Scientist: The target is a bacterial DUF1858 domain-containing protein, possibly a single domain of it: MIDKKIWIEELVEILPDAVTYLAEKGIKCIACGEPIWGTLEEAAREKGFGEEEIQEFVRDLNEMLLDPHE

The starting design is a 94-residue minibinder: GLIEFKIIDGNATIEVRTEVEEDRARVRVRVKNMKKIDKKTKIVFPKGFRVYKNEDGSYSVHALVKGKSSDEVIREAMEKKNIAVEKLKKALNQ

Predicted structure:
């Protein structure tokens, strides 16, 4: 299960589609060819997202992990 | 907590960044101004390392560590850091 404390490097390894999903939200996971440093929560807060939006991201990402059709 | 430092090895700088939490750590050892590594020269890392050869000419080695205690995690992170630093130093001196 993915939670908001997951490191971006760990997230993109287990769920590559997270890169596109988060990019659509304005969150860049890859810089200069390598995963950025930090957690999902840290990256989202840097872009101005709050706790409720972060929980929505976590929910969506877990759905993608368990059902790759979406 | 976050720990960062640099090691000077000739004209190259080896940057070490380690973030340690209660049950996990992330280690990055990076050379920014690395001269072109000969494509025929291979740096072999044990299981558990990820290698990135970046567009800006930097070469980064990452390791993720998980453990049951902060002491275990710190010891493992230090070991991963030492391995990466030594292998990069060796490659820089070829």
């Amino acid at each position: 299960m993915i939670d908001k404390k997951i490191w971006i490097e760990e997230l993109v390894e287990i769920l590559p589609d997270a890169v596109t999903y988060l990019a659509e939200k304005g969150i860049k996971c890859i810089a200069c060819g390598e995963p950025i440093w930090g957690t999902l929560e840290e990256a989202a807060r840097e872009k101005g997202f709050g706790e409720e939006e972060i929980q929505e991201f976590v929910r969506d990402l877990n759905e993608m992990l368990l059902d790759p059709h979406e | 907590g976050l720990i960062e430092f640099k090691i000077i090895d000739g004209n190259a700088t080896i940057e070490v960044r380690t973030e340690v939490e209660e049950d996990r750590a992330r280690v990055r050892v990076r050379v920014k101004n690395m001269k072109k590594i000969d494509k025929k020269t291979k740096i072999v890392f044990p299981k558990g390392f990820r290698v990135y050869k970046n567009e800006d000419g930097s070469y980064s080695v990452h390791a993720l560590v998980k453990g049951k205690s902060s002491d275990e995690v710190i010891r493992e992170a230090m070991e991963k850091k030492n391995i990466a630093v030594e292998k990069l130093k060796k490659a820089l001196n070829q």

Where do they meet?

Colleague: The binder's strands cover an acidic site: target E9, E10 and E13 in a helix, and E34 in a loop. Target loops also supply W7, P35 and W37. All structures and binding effects here are computed, not measured.

Scientist: The starting design is our template, meaning the best so far. The first candidate makes R26→K on strand 3 and L64→R on strand 5. R26 touches target W7 and W37, salt-bridges E9 and hydrogen-bonds to the I36 backbone; L64 touches target W7 and E10. Should I expect these edits to leave binding intact, or change it?

Colleague: Change it, for the better, in the prediction, so this becomes the template. K26 loses only the backbone bond, and binder H62 loses its hydrogen bond to target E9. R64 keeps leucine's contacts and adds salt bridges to target E9 and E13. Positive charge plausibly suits that helix, but neither edit is isolated.

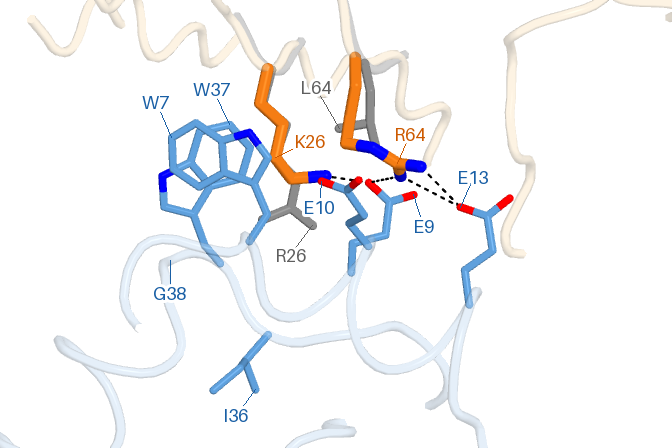
R26→K and L64→R, old side chains gray and new ones orange, with target W7, E9, E10, E13, I36 and W37 in blue. Throughout, dashed lines are the polar contacts of just the one model drawn; the text goes by what most predictions agree on, which may be fewer bonds.

Scientist: H62, on strand 5, touches target E9 and hydrogen-bonds to E34. Does H62→K reduce binding?

Colleague: Yes, predicted binding falls sharply, with no reliable placement on the target. Despite its charge, lysine may lack the shape needed between these glutamates.

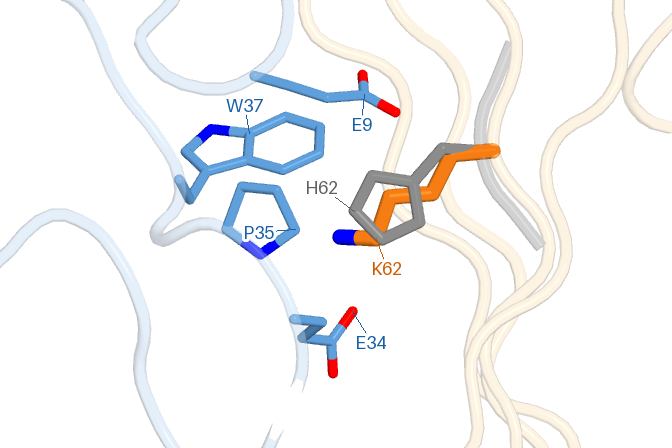
H62→K overlaid on the template's pose, with target E9, E34, P35 and W37.

Scientist: On strand 3, R24 touches target W7 and hydrogen-bonds to the K5 backbone, while R30 salt-bridges target E34. Could R24→W with R30→H cost the binder some grip?

Colleague: Yes, the modelled grip loosens greatly, and the docking becomes uncertain. Both replacements probably lack arginine's reach and charge, though either could be responsible.

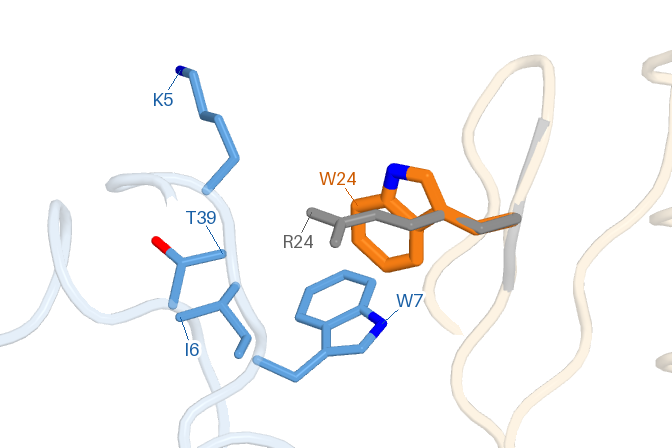
R24→W overlaid on the template's pose, with target K5, I6, W7 and T39.

Scientist: R64 touches target W7 and E10 and bridges to E9 and E13. Should I expect R64→P to change binding?

Colleague: Yes, much for the worse, with no dependable complex predicted. Proline removes the charge and a backbone hydrogen-bond donor, and it likely distorts strand 5.

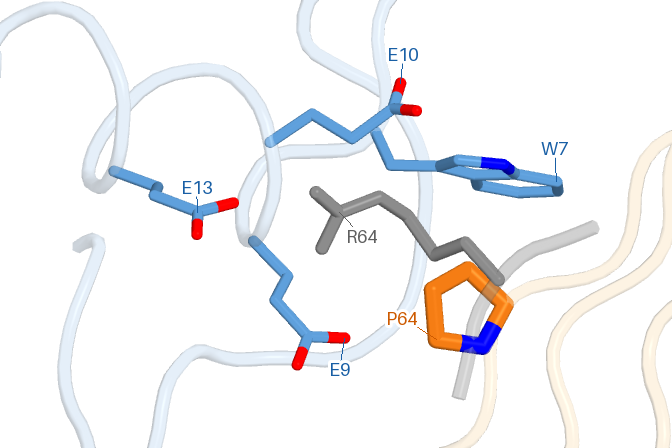
R64→P with target W7, E9, E10 and E13.

Scientist: K26 meets target W7, E9 and W37, while binder D71, in helix 1, has no stable target contact. Does K26→P with D71→E reduce binding?

Colleague: Yes, severely in the prediction, leaving the contacts unresolved. Proline within a strand is the likelier cause, though the pair doesn't prove it.

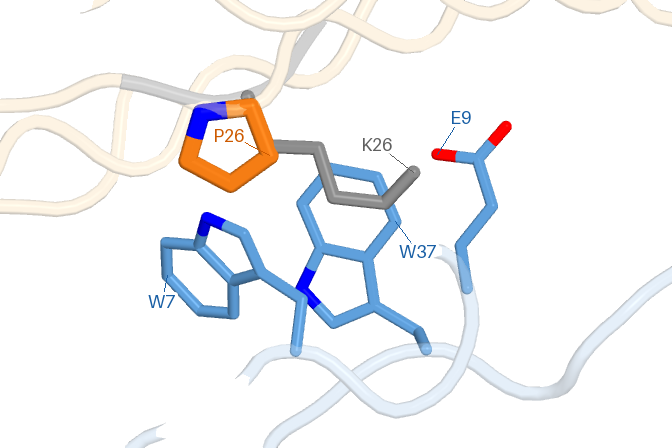
K26→P overlaid on the template's pose, with target W7, E9 and W37.

Scientist: E19, on strand 2, lies against target W7 and W37; S60, on strand 5, hydrogen-bonds to target E34. Could E19→G with S60→W loosen the grip?

Colleague: Yes, the computed grip is far weaker, with no settled arrangement. Glycine may give up packing, and tryptophan may crowd target E34.

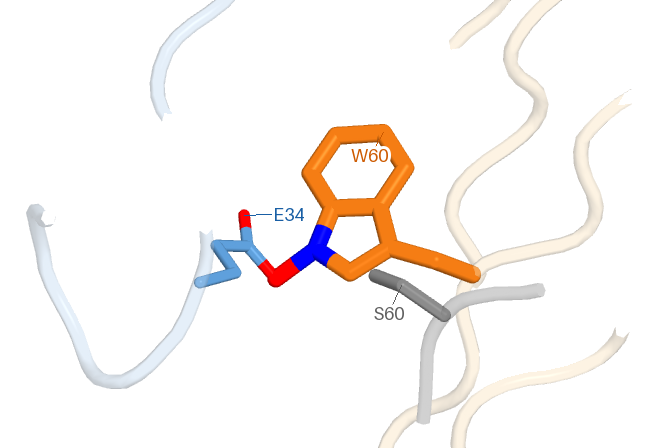
S60→W with target E34.

Scientist: N54, on strand 4, touches target C32 and hydrogen-bonds to E34; R64 bridges to target E9 and E13. Should I expect N54→G with R64→L to leave binding intact, or change it?

Colleague: Leave it about intact, as modelled, and the template stays. G54 only grazes target C32, and L64 keeps the packing without the bridges. Meanwhile binder R24, R28 and H62 gain polar contacts with target E10, E34 and E9 respectively, which may compensate. The R64 bridges therefore look dispensable here.

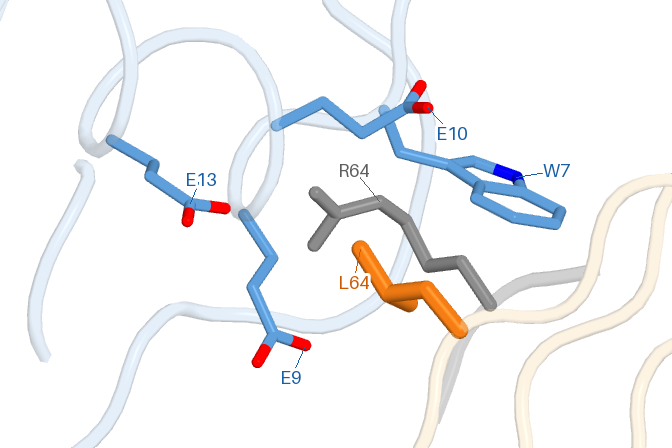
R64→L with target W7, E9, E10 and E13.

Scientist: Y52, on strand 4, hydrogen-bonds to target E9 and rests against E34 and P35; R64 bridges to target E9 and E13. Does Y52→M with R64→E reduce binding?

Colleague: Yes, predicted binding drops steeply, and no trustworthy pose emerges. Methionine lacks tyrosine's ring and hydroxyl, and glutamate probably repels the acidic helix.

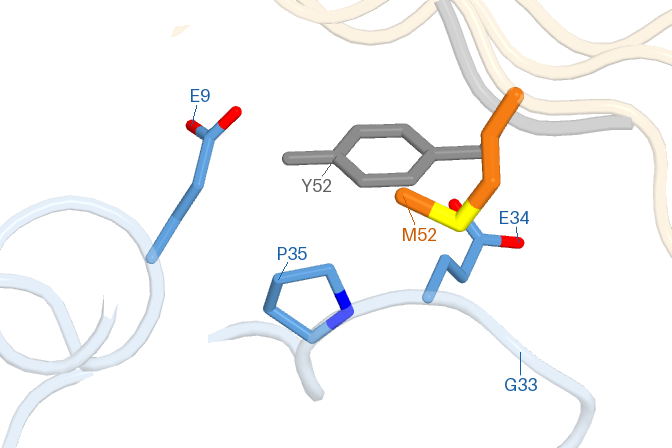
Y52→M overlaid on the template's pose, with target E9, G33, E34 and P35.

Scientist: K26 and R64 both touch target W7 and salt-bridge E9. Could K26→R with R64→M cost the binder some grip?

Colleague: Yes, the predicted grip loosens, and the template stays. R26 regains the bond to target I36 but leaves W7; M64 touches target W7, E9 and E10 without salt bridges. Binder H62 gains a hydrogen bond to target E9 and packing against E34, apparently too little to compensate. Since losing the bridges is tolerated in N54→G with R64→L, arginine at 26 may share the blame.

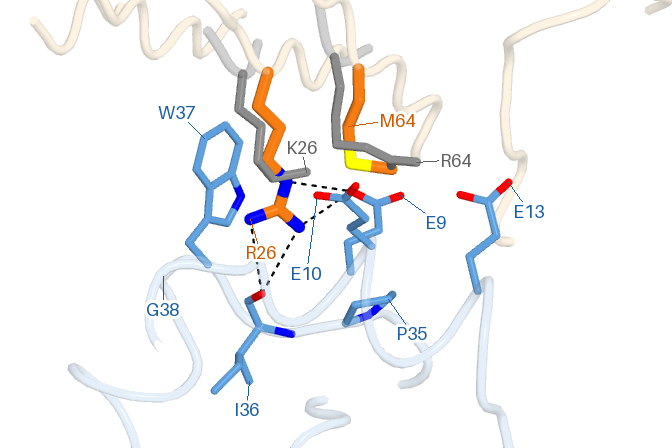
K26→R and R64→M with target E9, E10, E13, I36 and W37.

Scientist: R24 holds target W7 and the K5 backbone; R50, on strand 4, salt-bridges target E13. Should I expect R24→N with R50→F to change binding?

Colleague: Yes, the prediction is much worse, and the placement unclear. Asparagine may be too short, and phenylalanine cannot form a salt bridge.

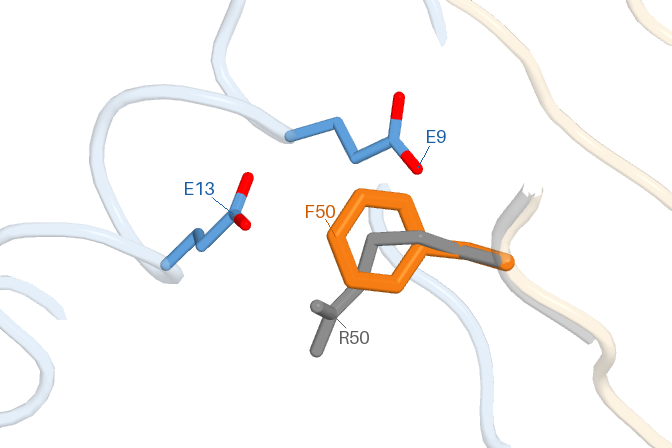
R50→F overlaid on the template's pose, with target E9 and E13.

Scientist: N82, in helix 1, makes no lasting target contact. Does N82→D reduce binding?

Colleague: No, predicted binding holds, presumably because D82 also stays off the interface. The template keeps N82.

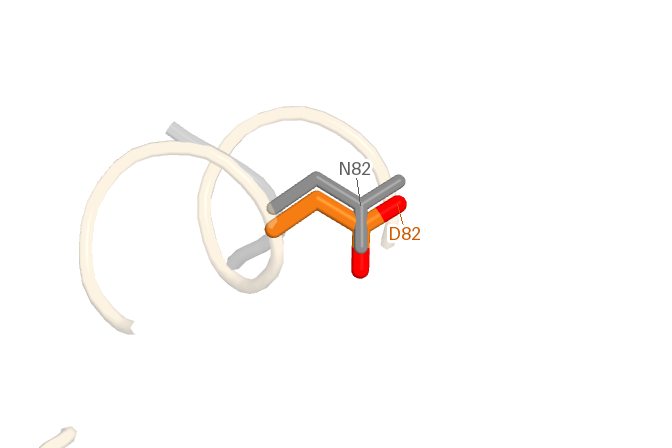
N82→D, with no target residue close enough to draw.

Scientist: R28, on strand 3, lies against target W37, and H62 meets target E9 and E34. Could R28→E with H62→F cost some grip?

Colleague: Yes, the modelled grip loosens greatly, without a clear binding mode. Added negative charge likely suits this site poorly, and phenylalanine cannot hydrogen-bond to target E34.

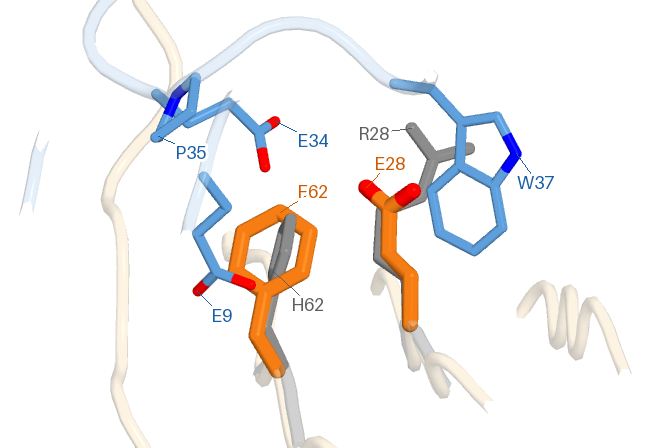
H62→F and R28→E overlaid on the template's pose, with target E9, E34, P35 and W37.

Scientist: K6, on strand 1, has no consistent target contact; K26 touches target W7 and W37 and salt-bridges E9. Should I expect K6→I with K26→Y to change binding?

Colleague: Yes, for the better, as computed, and both edits enter the template. Binder I6 stays off the interface. Y26 touches the same residues without the salt bridge, while binder R50 picks up one to target E9. An aromatic ring plausibly suits the tryptophans, though its effect isn't isolated.

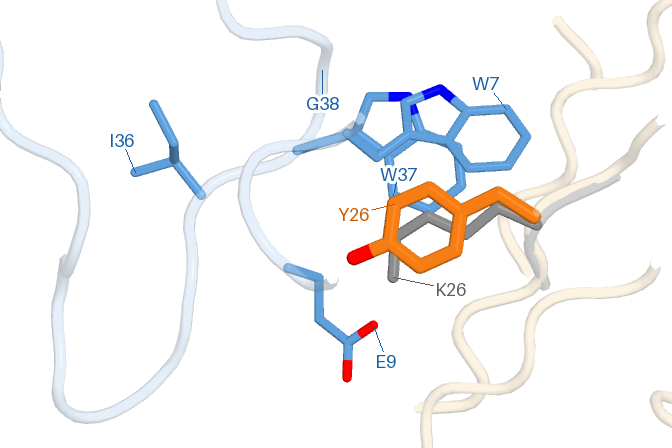
K26→Y with target W7, E9, I36, W37 and G38.

Scientist: S58, on strand 5, has no stable target contact. Does S58→L reduce binding?

Colleague: No, it greatly increases predicted binding and joins the template. L58 nestles against target E34, binder Y52 adds packing with target E9, and binder N54 moves its hydrogen bond from target E34 to the C32 backbone. Leucine probably extends the interface by covering the glutamate's nonpolar stem.

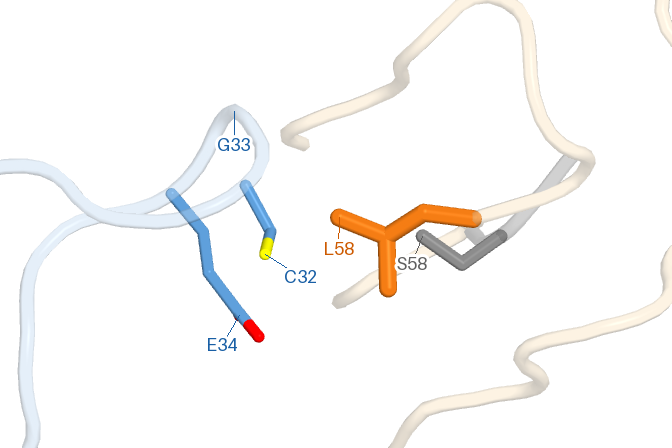
S58→L with target C32, G33 and E34.

Scientist: A25, on strand 3, just brushes target W7; K66, on strand 5, now has no persistent target contact. Could A25→E with K66→R cost some grip?

Colleague: Yes, the predicted grip is far looser, and the pose doubtful. These sparse contacts don't explain why.

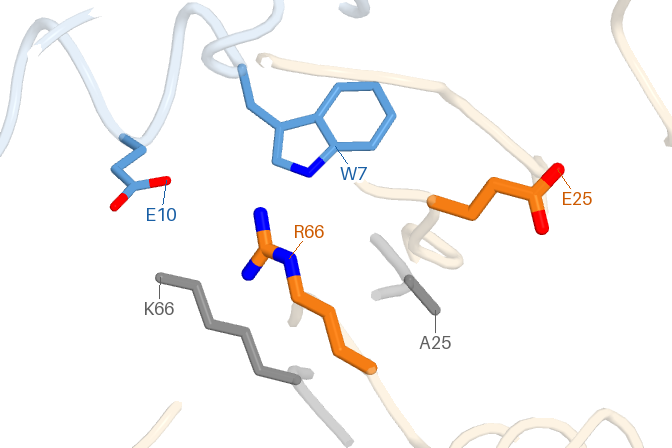
A25→E and K66→R overlaid on the template's pose, with target W7 and E10.

Scientist: R17, on strand 2, touches target W37; R50 bridges to target E9 and E13. Should I expect R17→L with R50→Y to change binding?

Colleague: Yes, much for the worse, with no convincing complex predicted. As with phenylalanine, losing the charge at 50 may hurt, but both candidates carry a second edit.

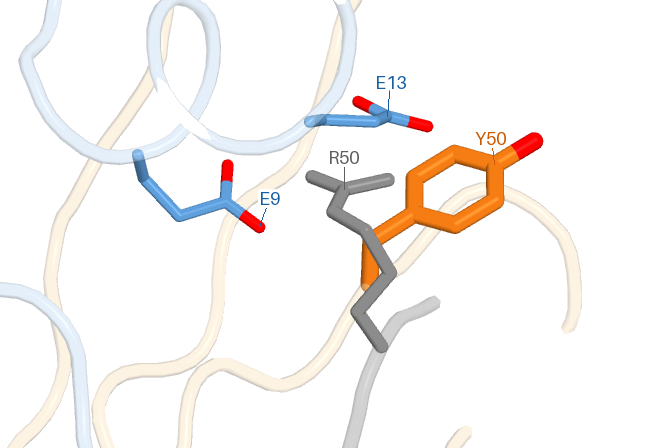
R50→Y overlaid on the template's pose, with target E9 and E13.

Scientist: Y52 hydrogen-bonds to target E9 and covers E34 and P35; S60 hydrogen-bonds to target E34. Does Y52→I with S60→Y reduce binding?

Colleague: Yes, heavily in the model, and new contacts can't be assigned. Isoleucine has no hydroxyl, and tyrosine may overfill serine's space.

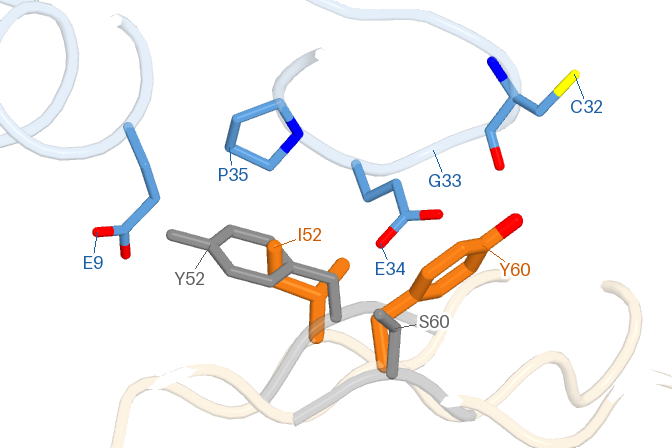
Y52→I and S60→Y overlaid on the template's pose, with target E9, C32, G33, E34 and P35.

Scientist: R24 still holds target W7 and the K5 backbone. Could R24→P cost some grip?

Colleague: Yes, the computed grip weakens drastically, leaving no reliable pose. Proline cannot supply that hydrogen bond and probably disturbs strand 3.

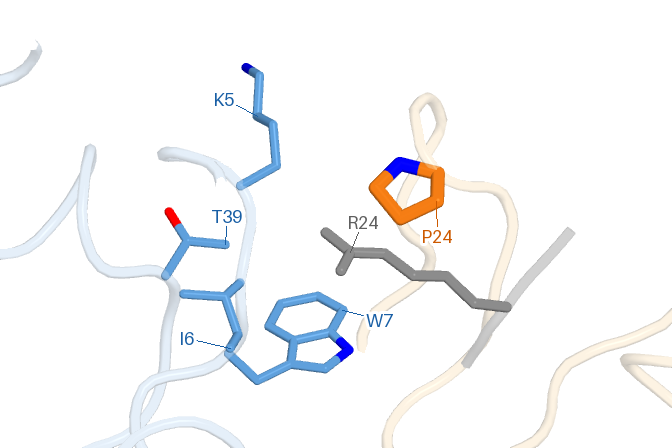
R24→P overlaid on the template's pose, with target K5, I6, W7 and T39.

Scientist: Which design is best overall?

Colleague: The one carrying K6→I, R26→Y, S58→L and L64→R, with a confidently modelled interface and far better predicted binding than the start: GLIEFIIIDGNATIEVRTEVEEDRAYVRVRVKNMKKIDKKTKIVFPKGFRVYKNEDGLYSVHARVKGKSSDEVIREAMEKKNIAVEKLKKALNQ

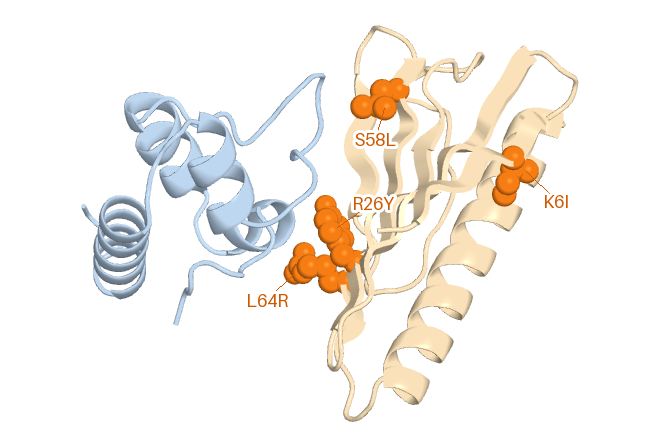
The final complex, target pale blue and binder pale orange, with side chains that differ from the start as orange spheres.

Scientist: What does this target want from a binder?

Colleague: The predictions favor long or aromatic side chains around target W7 and W37, supplied by binder R17, R24, Y26 and R28. They favor positive charge facing the acidic helix, from binder R50 and R64, although leucine at 64 is tolerated alongside N54→G. Binder Y52 offers target E9 a hydroxyl and P35 a ring. Around target E34, they favor binder R30 for charge, compact S60 and H62 for hydrogen bonds, and L58 for nonpolar packing, the clearest single gain. They disfavor prolines in the contacting strands and lysine at 62, and, less certainly because the edits are paired, bulky rings at 60 and new acidic residues facing the site.